The target is chorismate mutase: MTATKLPADCETKDDVRAEIDRIDHALIELFAERHAYVTRMAEIKTDPHEAYVPARIEAIVAKVRERALALDLDEDQAELLWRTLIDWNINYEKGIITARTRKK

The starting design is a 93-residue minibinder: GLTPAERRRMRRGRRSIEINLTRGARAYREMAAQHGSTPELREDFLETPRPALRVARLTGVPPEEAFELADELLEGDPELQRLVRRAYEAFVA

Predicted complex (target, then binder):
């Protein structure tokens, strides 16, 4: 196991790939944790229409774009990623709520 | 004046402010028309101009540009306009 190298200290493609792989593993763990809260939200909601809240989606995107600008990350890229994630979450929540409310 | 880098950062800021406020205002109006303008809906909306004001500060755009655009987009909703003005005044204080 090698110590973390800063971007400026990476000298080979393998150096960079190792750090990106490390970061990707951490990101997946965070997404899994986030997913557990999305699941819990779907359990609390009682109507599939509650999964789609446009005003809250736009607030989330505004925060994500602002954080991207603060970190010098492309704000359009950040929005694309988060809209994709949110859209998946909405469909997932609708599926759970709908399945739970069907008894026939 | 401004360096090319500073102008580019301001353009990114202005674009992001316009995108967020325009889409946020549209989403708010659609929900208000369908479900009524509730305190919860107005609080949800306020989380759109707050980041926009922060983007203005981060990028060198005068914060009043973000406020003026939000105020214009909310024409016809004086209660929400007052809440946004209050948020702007707190931001610049």
């Amino acid at each position: 196991m090698t110590a973390t190298k800063l971007p400026a200290d990476c000298e080979t493609k393998d150096d960079v790939r190792a750090e990106i792989d490390r970061i990707d593993h951490a990101l997946i763990e965070l997404f899994a944790e986030r997913h557990a809260y999305v699941t819990r939200m779907a359990e609390i909601k009682t109507d599939p229409h509650e999964a789609y809240v446009p005003a809250r989606i736009e607030a989330i995107v505004a925060k994500v774009r602002e954080r991207a600008l603060a970190l010098d990350l492309d704000e359009d890229q950040a929005e694309l990623l988060w809209r994709t994630l949110i859209d998946w979450n909405i469909n997932y929540e609708k599926g759970i709520i709908t399945a739970r409310t069907r008894k026939k | 004046g401004l360096t090319p880098a500073e102008r580019r950062r301001m353009r990114r800021g202005r674009r992001s402010i316009e995108i967020n406020l325009t889409r946020g205002a549209r989403a708010y109006r659609e929900m208000a028309a369908q479900h009524g303008s509730t305190p919860e809906l107005r609080e949800d909306f306020l989380e759109t101009p707050r980041p926009a004001l922060r983007v203005a500060r981060l990028t060198g755009v005068p914060p009043e540009e973000a406020f003026e655009l939000a105020d214009e987009l909310l024409e016809g909703d004086p209660e929400l306009q007052r809440l946004v003005r209050r948020a702007y005044e707190a931001f610049v204080a």

The site is a mostly helical stretch of the target, where nonpolar Val53, Pro54, Ala55, Ala59, Ala62, Leu69 and Ala70 lie among charged residues such as Arg56, Lys63, Arg65, Glu66 and Glu75. The binder meets it with helices 1 and 2.

All structures and binding outcomes here come from computation, not measurement. Each mutant makes replacements in the template, meaning the best binder so far, and they carry forward only if it improves on that template.

## Mutant 1

Problem: Is the p.Arg9Gln, p.Leu41Phe, p.Leu58Met mutant likely to gain or lose affinity?

Solution: It is predicted to lose a great deal. In the template, Leu58 rests against target Ala70, while Arg9 and Leu41 only graze target Leu69 and Ala55. The mutant has no reliable placement, so the cause is unclear.

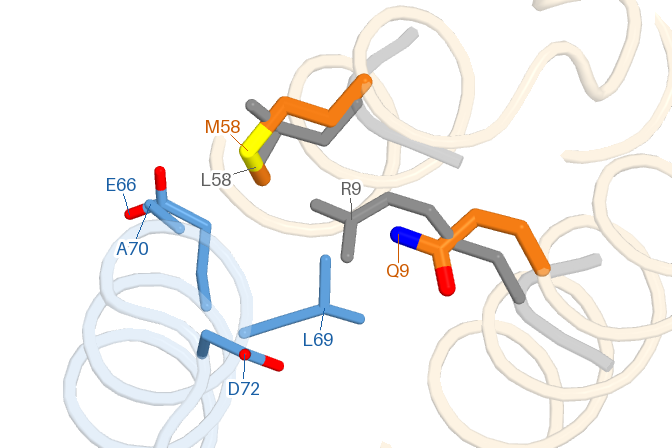
Replacements p.Leu58Met and p.Arg9Gln near target Glu66, Leu69, Ala70 and Asp72, with old side chains gray, new ones orange and target residues blue. The close-ups each come from a single predicted structure, whose polar contacts are dashed; only those that persist from model to model count as bonds in the text.

## Mutant 2

Problem: Does p.Arg23Ala reduce the binder's affinity?

Solution: Yes, predicted affinity falls sharply. Arg23 on helix 1 lies against target Glu58 and forms a salt bridge with Glu79, despite the target's like-charged Arg83 nearby. Alanine cannot make that bridge, which this template may depend on.

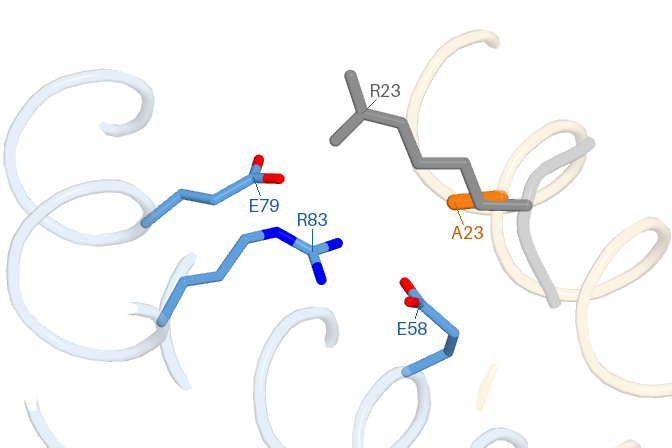
Replacement p.Arg23Ala with target Glu58, Glu79 and Arg83.

## Mutant 3

Problem: Is binding enhanced by p.Gly24Lys with p.Ala27Ile?

Solution: No, predicted binding is greatly diminished. On helix 1, Gly24 skims target Glu58 and Ala27 meets target Pro54. Larger side chains may crowd this close approach, though neither replacement is tested alone.

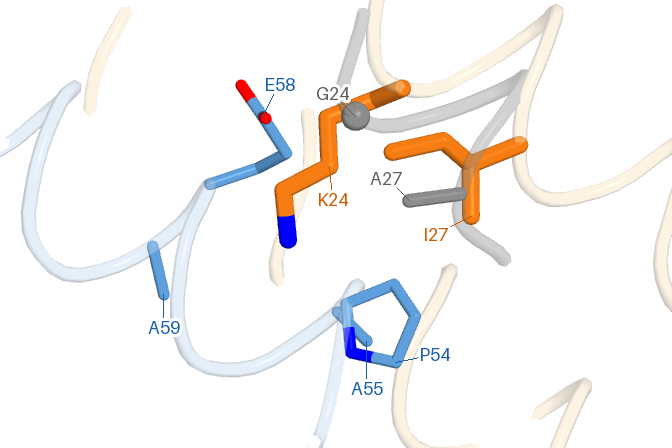
Replacements p.Ala27Ile and p.Gly24Lys near target Pro54, Ala55, Glu58 and Ala59.

## Mutant 4

Problem: Is the interaction likely to be reinforced by p.Arg12Tyr and p.Asn20Phe?

Solution: No, it is predicted to be badly undermined. Binder Arg12 touches target Leu69 and pairs with its Asp72 and Glu75, while binder Asn20 sits against target Ala62. Lost charge or aromatic bulk could be responsible.

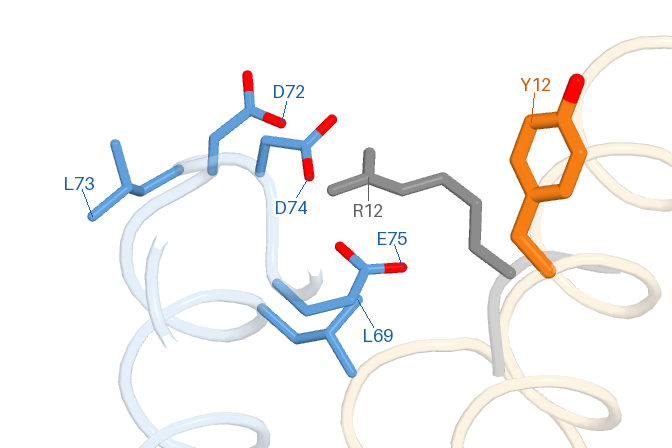
Replacement p.Arg12Tyr, overlaid on the template's pose, near target Leu69, Asp72 and Glu75.

## Mutant 5

Problem: Does p.Gly24Asp bring about stronger binding than the template's?

Solution: No, modelled binding weakens greatly. Aspartate adds bulk and negative charge where glycine just reaches target Glu58. Since the mutant with lysine here also suffers, limited room is a plausible shared cause.

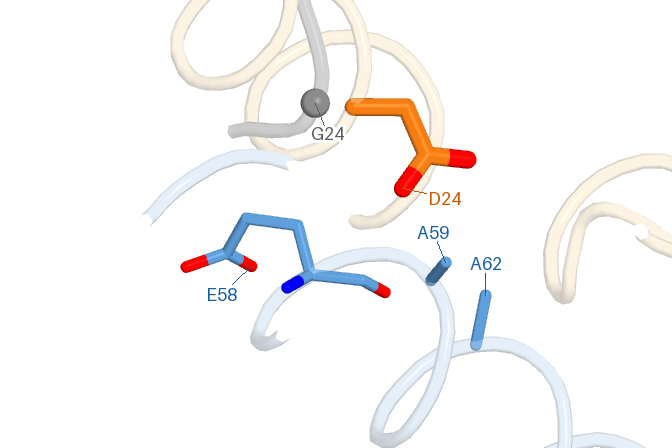
Replacement p.Gly24Asp, overlaid on the template's pose, near target Glu58, Ala59 and Ala62.

## Mutant 6

Problem: Do p.Asn20Lys and p.Thr48Phe tighten or loosen the modelled complex?

Solution: They loosen it severely in the model. Binder Asn20 and Thr48 approach target Ala62 from different helices. Lysine might be repelled by target Arg65, or phenylalanine might not fit, but there is no dependable pose to check.

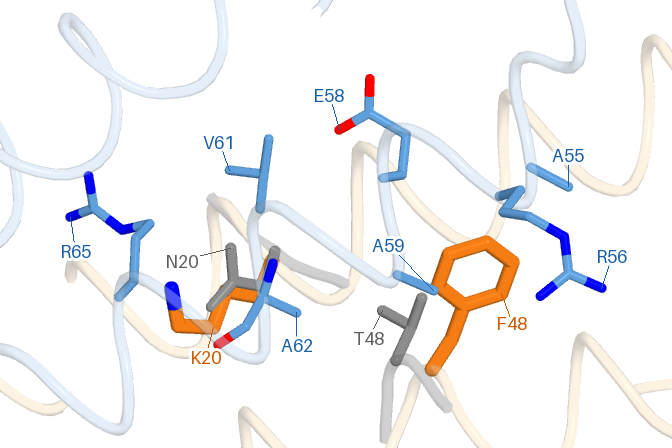
Replacements p.Asn20Lys and p.Thr48Phe, overlaid on the template's pose, near target Glu58, Ala59, Ala62 and Arg65.

## Mutant 7

Problem: Is affinity likely to rise or fall with p.Ser16Ala, p.Glu47Leu and p.Arg54Lys?

Solution: It is expected to fall steeply. Binder Ser16 hydrogen-bonds to target Arg65, while Glu47 and Arg54 form salt bridges with target Lys63 and Glu66. The first two replacements remove the necessary polar groups, a possible cause, though their effects cannot be separated.

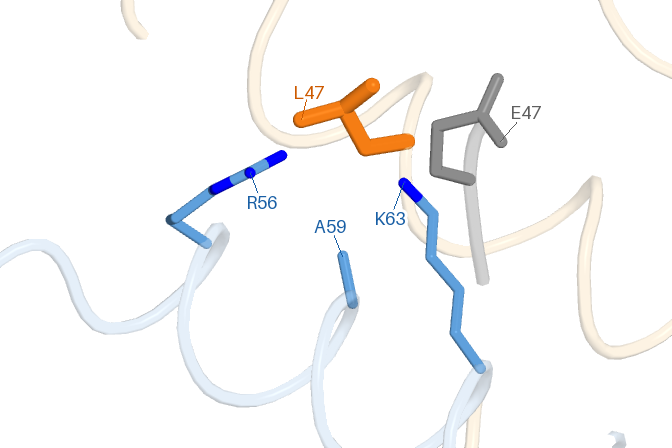
Replacement p.Glu47Leu with target Arg56, Ala59 and Lys63.

## Mutant 8

Problem: Do p.Leu41Phe, p.Asp44Glu and p.Pro51Asn reduce affinity?

Solution: Yes, the computed drop is large. On helix 2, Leu41 brushes target Ala55, Asp44 pairs with target Arg56, and Pro51 nestles against target Ala62, Lys63 and Glu66. Polar asparagine may suit that spot poorly, but p.Leu41Phe, shared with mutant 1, is also suspect.

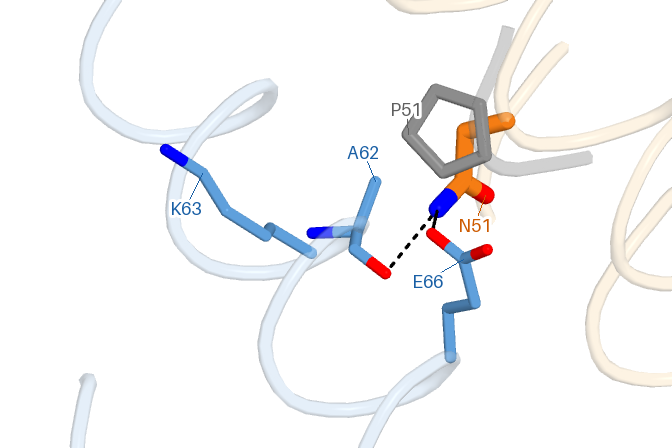
Replacement p.Pro51Asn with target Ala62, Lys63 and Glu66.

## Mutant 9

Problem: Is binding enhanced by p.Arg54His?

Solution: No, predicted binding is diminished. Binder Arg54 lies along target Glu66 and forms a salt bridge with it. Histidine, shorter and mostly neutral, probably cannot maintain the pairing.

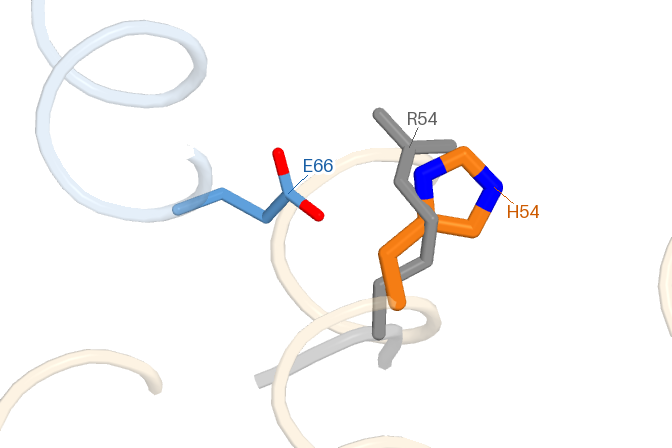
Replacement p.Arg54His with target Glu66.

## Mutant 10

Problem: Are p.Arg23Lys, p.Thr48Gln and p.Leu58Lys likely to reinforce the interaction?

Solution: No, they are predicted to undermine it heavily, leaving the pose uncertain. Lys23 keeps its charge but may reach target Glu79 less well. Gln48 and Lys58 put long polar side chains where the template meets target alanines, which could also contribute.

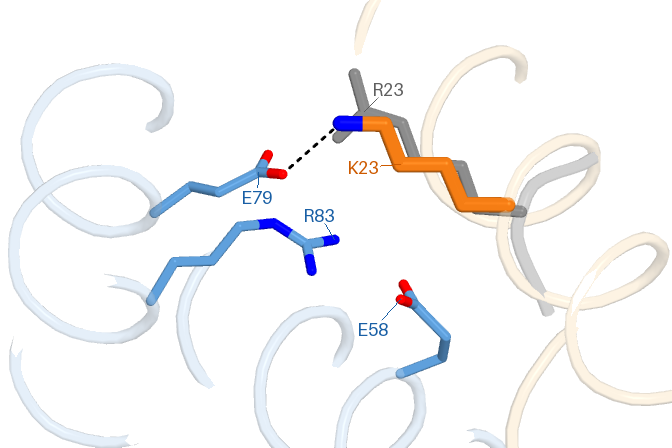
Replacement p.Arg23Lys with target Glu58, Glu79 and Arg83.

## Mutant 11

Problem: Do p.Arg29Leu, p.Asp44Ala and p.Pro51Ala bring about stronger binding?

Solution: No, predicted binding roughly matches the template's, so they are not kept. Binder position 29 makes no lasting contact either way. Ala44 touches target Arg56 without the old salt bridge, and Ala51 keeps target Ala62 and Lys63 but loses Glu66. Binder Glu47 also loses its bridge to Lys63, suggesting that some charge pairs are dispensable in this combination.

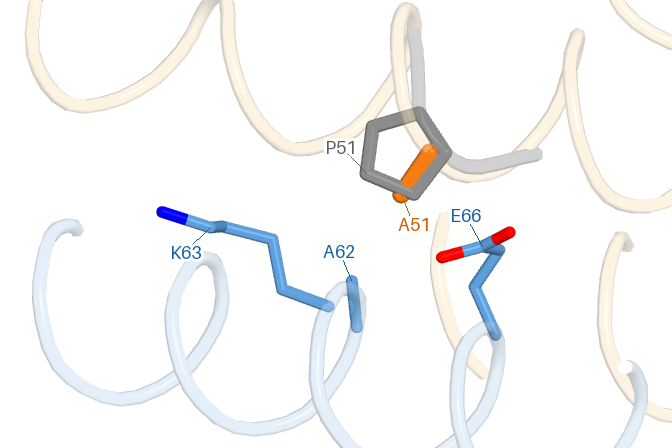
Replacement p.Pro51Ala with target Ala62, Lys63 and Glu66.

## Mutant 12

Problem: Does p.Glu47Gln tighten or loosen the complex?

Solution: It loosens the modelled complex. Glutamine has much the same shape as glutamate but lacks the charge that pairs with target Lys63. Because mutant 11 tolerates losing that bridge, what matters may be a negative charge near the target's Lys63 and Arg56.

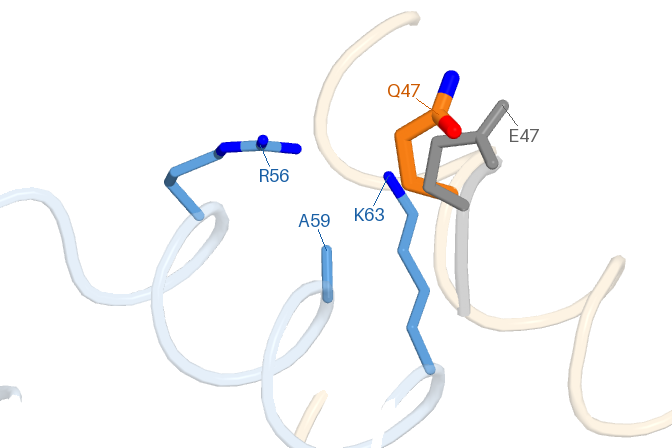
Replacement p.Glu47Gln with target Arg56, Ala59 and Lys63.

## Mutant 13

Problem: Is the p.Leu41Ser, p.Glu47Asp, p.Leu58Asn mutant likely to gain or lose affinity?

Solution: It is predicted to lose affinity. Asp47 still touches target Lys63 but pairs with target Arg56 instead. Ser41 makes no stable contact, and Asn58 only grazes target Glu66 and Ala70. Binder Thr59 picks up target Leu69, yet Met31 leaves target Val53, Pro54 and Ala55, so poorer nonpolar packing may explain the decline.

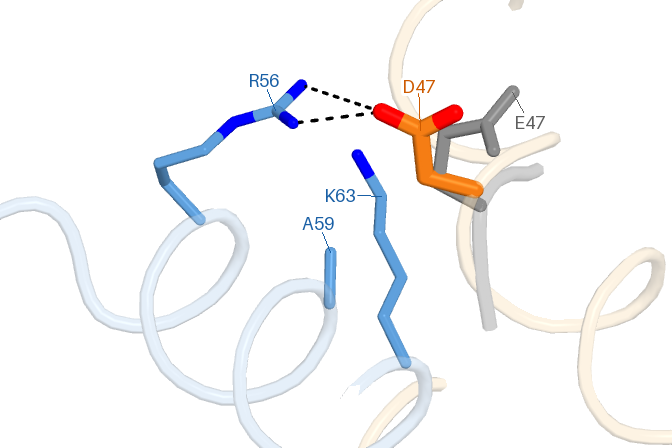
Replacement p.Glu47Asp with target Arg56, Ala59 and Lys63.

## Mutant 14

Problem: Does p.Pro49Leu reduce the binder's affinity?

Solution: No, it raises predicted affinity, and this mutant becomes the template. Neither residue at position 49 holds a target contact. Elsewhere, binder Arg12 gains a hydrogen bond to the backbone of target Leu73 and settles against target Glu75, while Asp44 meets target Ala55. Proline disrupts helical hydrogen bonding, so removing it may help indirectly by steadying helix 2.

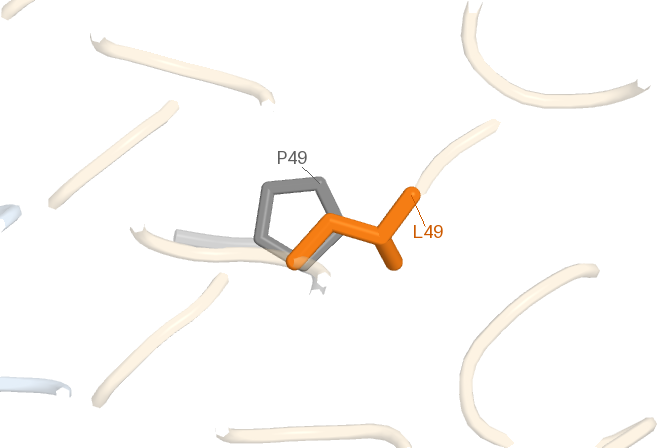
Replacement p.Pro49Leu, with no target residue near enough to draw.

## Mutant 15

Problem: Is binding enhanced by p.Arg12Lys with p.Pro51Ala?

Solution: Yes, predicted binding is enhanced, and both join the template. Lys12 rests on target Leu69, giving up arginine's links to target Asp72, Leu73 and Glu75. Ala51 keeps target Ala62 and Lys63 but not Glu66.

Binder Ser16 gains a hydrogen bond to target Glu75 and Leu58 reaches target Glu66, while other contacts disappear, including the bridge from Arg15 to target Asp76. These mixed changes do not clearly explain the gain.

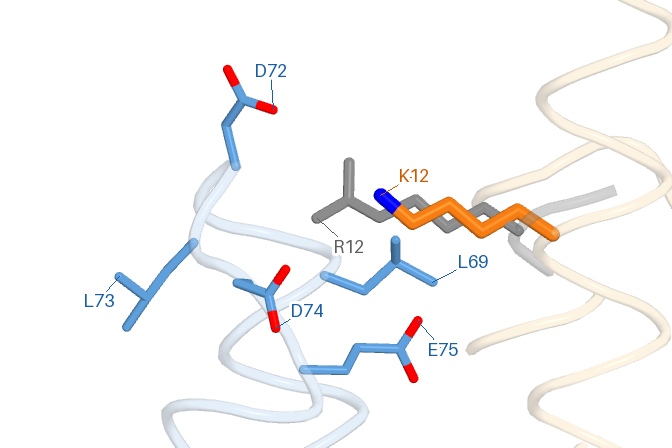
Replacement p.Arg12Lys with target Leu69, Asp72, Leu73 and Glu75.

## Mutant 16

Problem: Is the interaction likely to be reinforced by p.Asn20Met, p.Arg23Ala and p.Thr48Val?

Solution: Yes, it is predicted to be reinforced, and all three carry forward. Met20 keeps target Ala62 and trades a hydrogen bond with target Arg65 for packing against it. Val48 covers target Glu58, Ala59 and Ala62, where threonine meets only Ala62. Ala23 stays on Glu58, shedding both the bridge to target Glu79 and the repulsion from target Arg65 and Arg83.

Binder Lys12 and Arg15 now pair with target Glu75 and Asp76, and Ser16 bonds to target Arg65. Since p.Arg23Ala alone harms the starting design, better nonpolar packing may make its old bridge unnecessary, though no single replacement can take the credit.

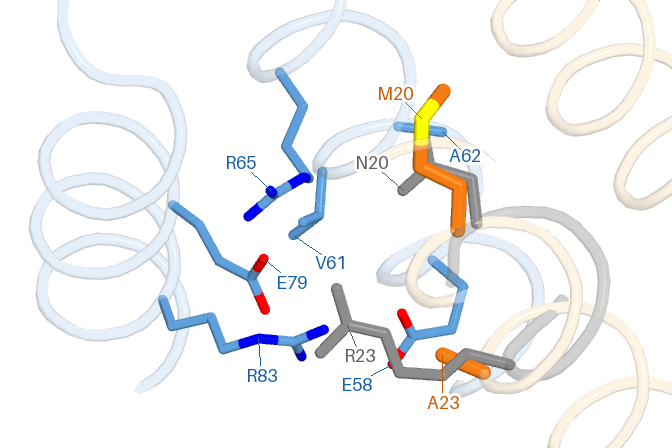
Replacements p.Arg23Ala and p.Asn20Met with target Glu58, Ala62, Arg65, Glu79 and Arg83.

## Mutant 17

Problem: Does p.Val48Ser bring about stronger binding than the template's?

Solution: No, computed binding weakens. Serine only skims target Glu58, Ala59 and Ala62, which valine covers, although binder Ala51 regains target Lys63. This lone replacement suggests that valine's nonpolar bulk is useful here.

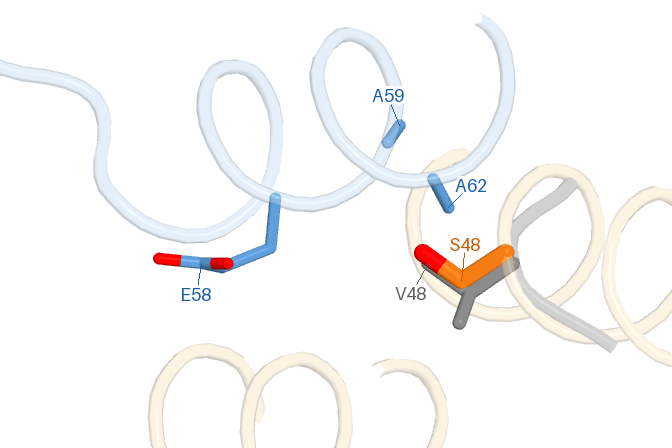
Replacement p.Val48Ser with target Glu58, Ala59 and Ala62.

## Mutant 18

Problem: Do p.Ser16Gln, p.Met31Ile and p.Val55Glu tighten or loosen the complex?

Solution: They loosen the modelled complex greatly, and no trustworthy pose emerges. In the template, Ser16 bonds to target Arg65, Met31 covers target Val53 through Ala55, and Val55 lies against target Glu66 and Leu69. Glutamate beside Glu66 invites repulsion, but either of the other replacements could also spoil the fit.

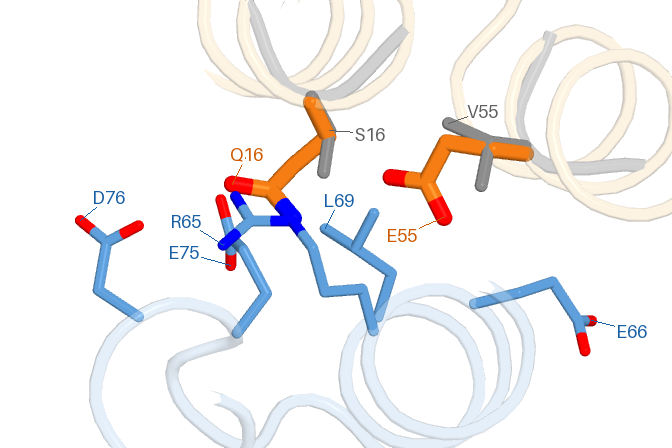
Replacements p.Ser16Gln and p.Val55Glu, overlaid on the template's pose, near target Arg65, Glu66, Leu69 and Glu75.

## What this target wants

The best design overall is mutant 16: GLTPAERRRMRKGRRSIEIMLTAGARAYREMAAQHGSTPELREDFLEVLRAALRVARLTGVPPEEAFELADELLEGDPELQRLVRRAYEAFVA

It carries p.Arg12Lys, p.Asn20Met, p.Arg23Ala, p.Thr48Val, p.Pro49Leu and p.Pro51Ala. It is predicted to bind far better than the starting design, with a confidently modelled interface.

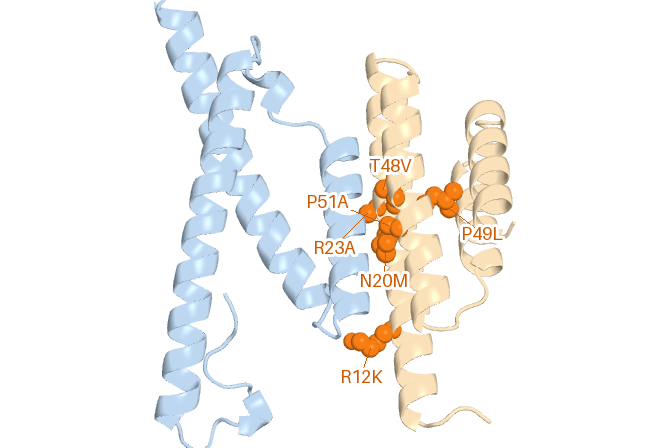
The final complex, with the target pale blue, the binder pale orange and side chains that differ from the start as orange spheres.

The predictions favor a nonpolar center, with binder Met20, Val48 and Ala51 around target Ala62, and Ile19 against target Arg65. At one end, Met31 covers target Val53 through Ala55; at the other, Val55 and Leu58 meet target Leu69 and Ala70. Small residues appear to suit binder positions 24 and 27, while alanine at 23 is favored only alongside other changes. Away from the contact surface, leucine is preferred to proline at 49.

Around that center, the predictions favor complementary polar groups: Lys12, Arg15 and Arg54 facing target Glu75, Asp76 and Glu66, Ser16 bonding to target Arg65, and Glu47 between target Arg56 and Lys63. The charge on binder Asp44 seems less essential.

The clearest things to avoid are aspartate at binder position 24, neutralizing 47 or 54, and shrinking 48 to serine. Aromatic residues at 12, 20, 41 or 48, and polar ones at 51, 55 or 58, also accompany weaker predicted binding, but only in mutants with several replacements.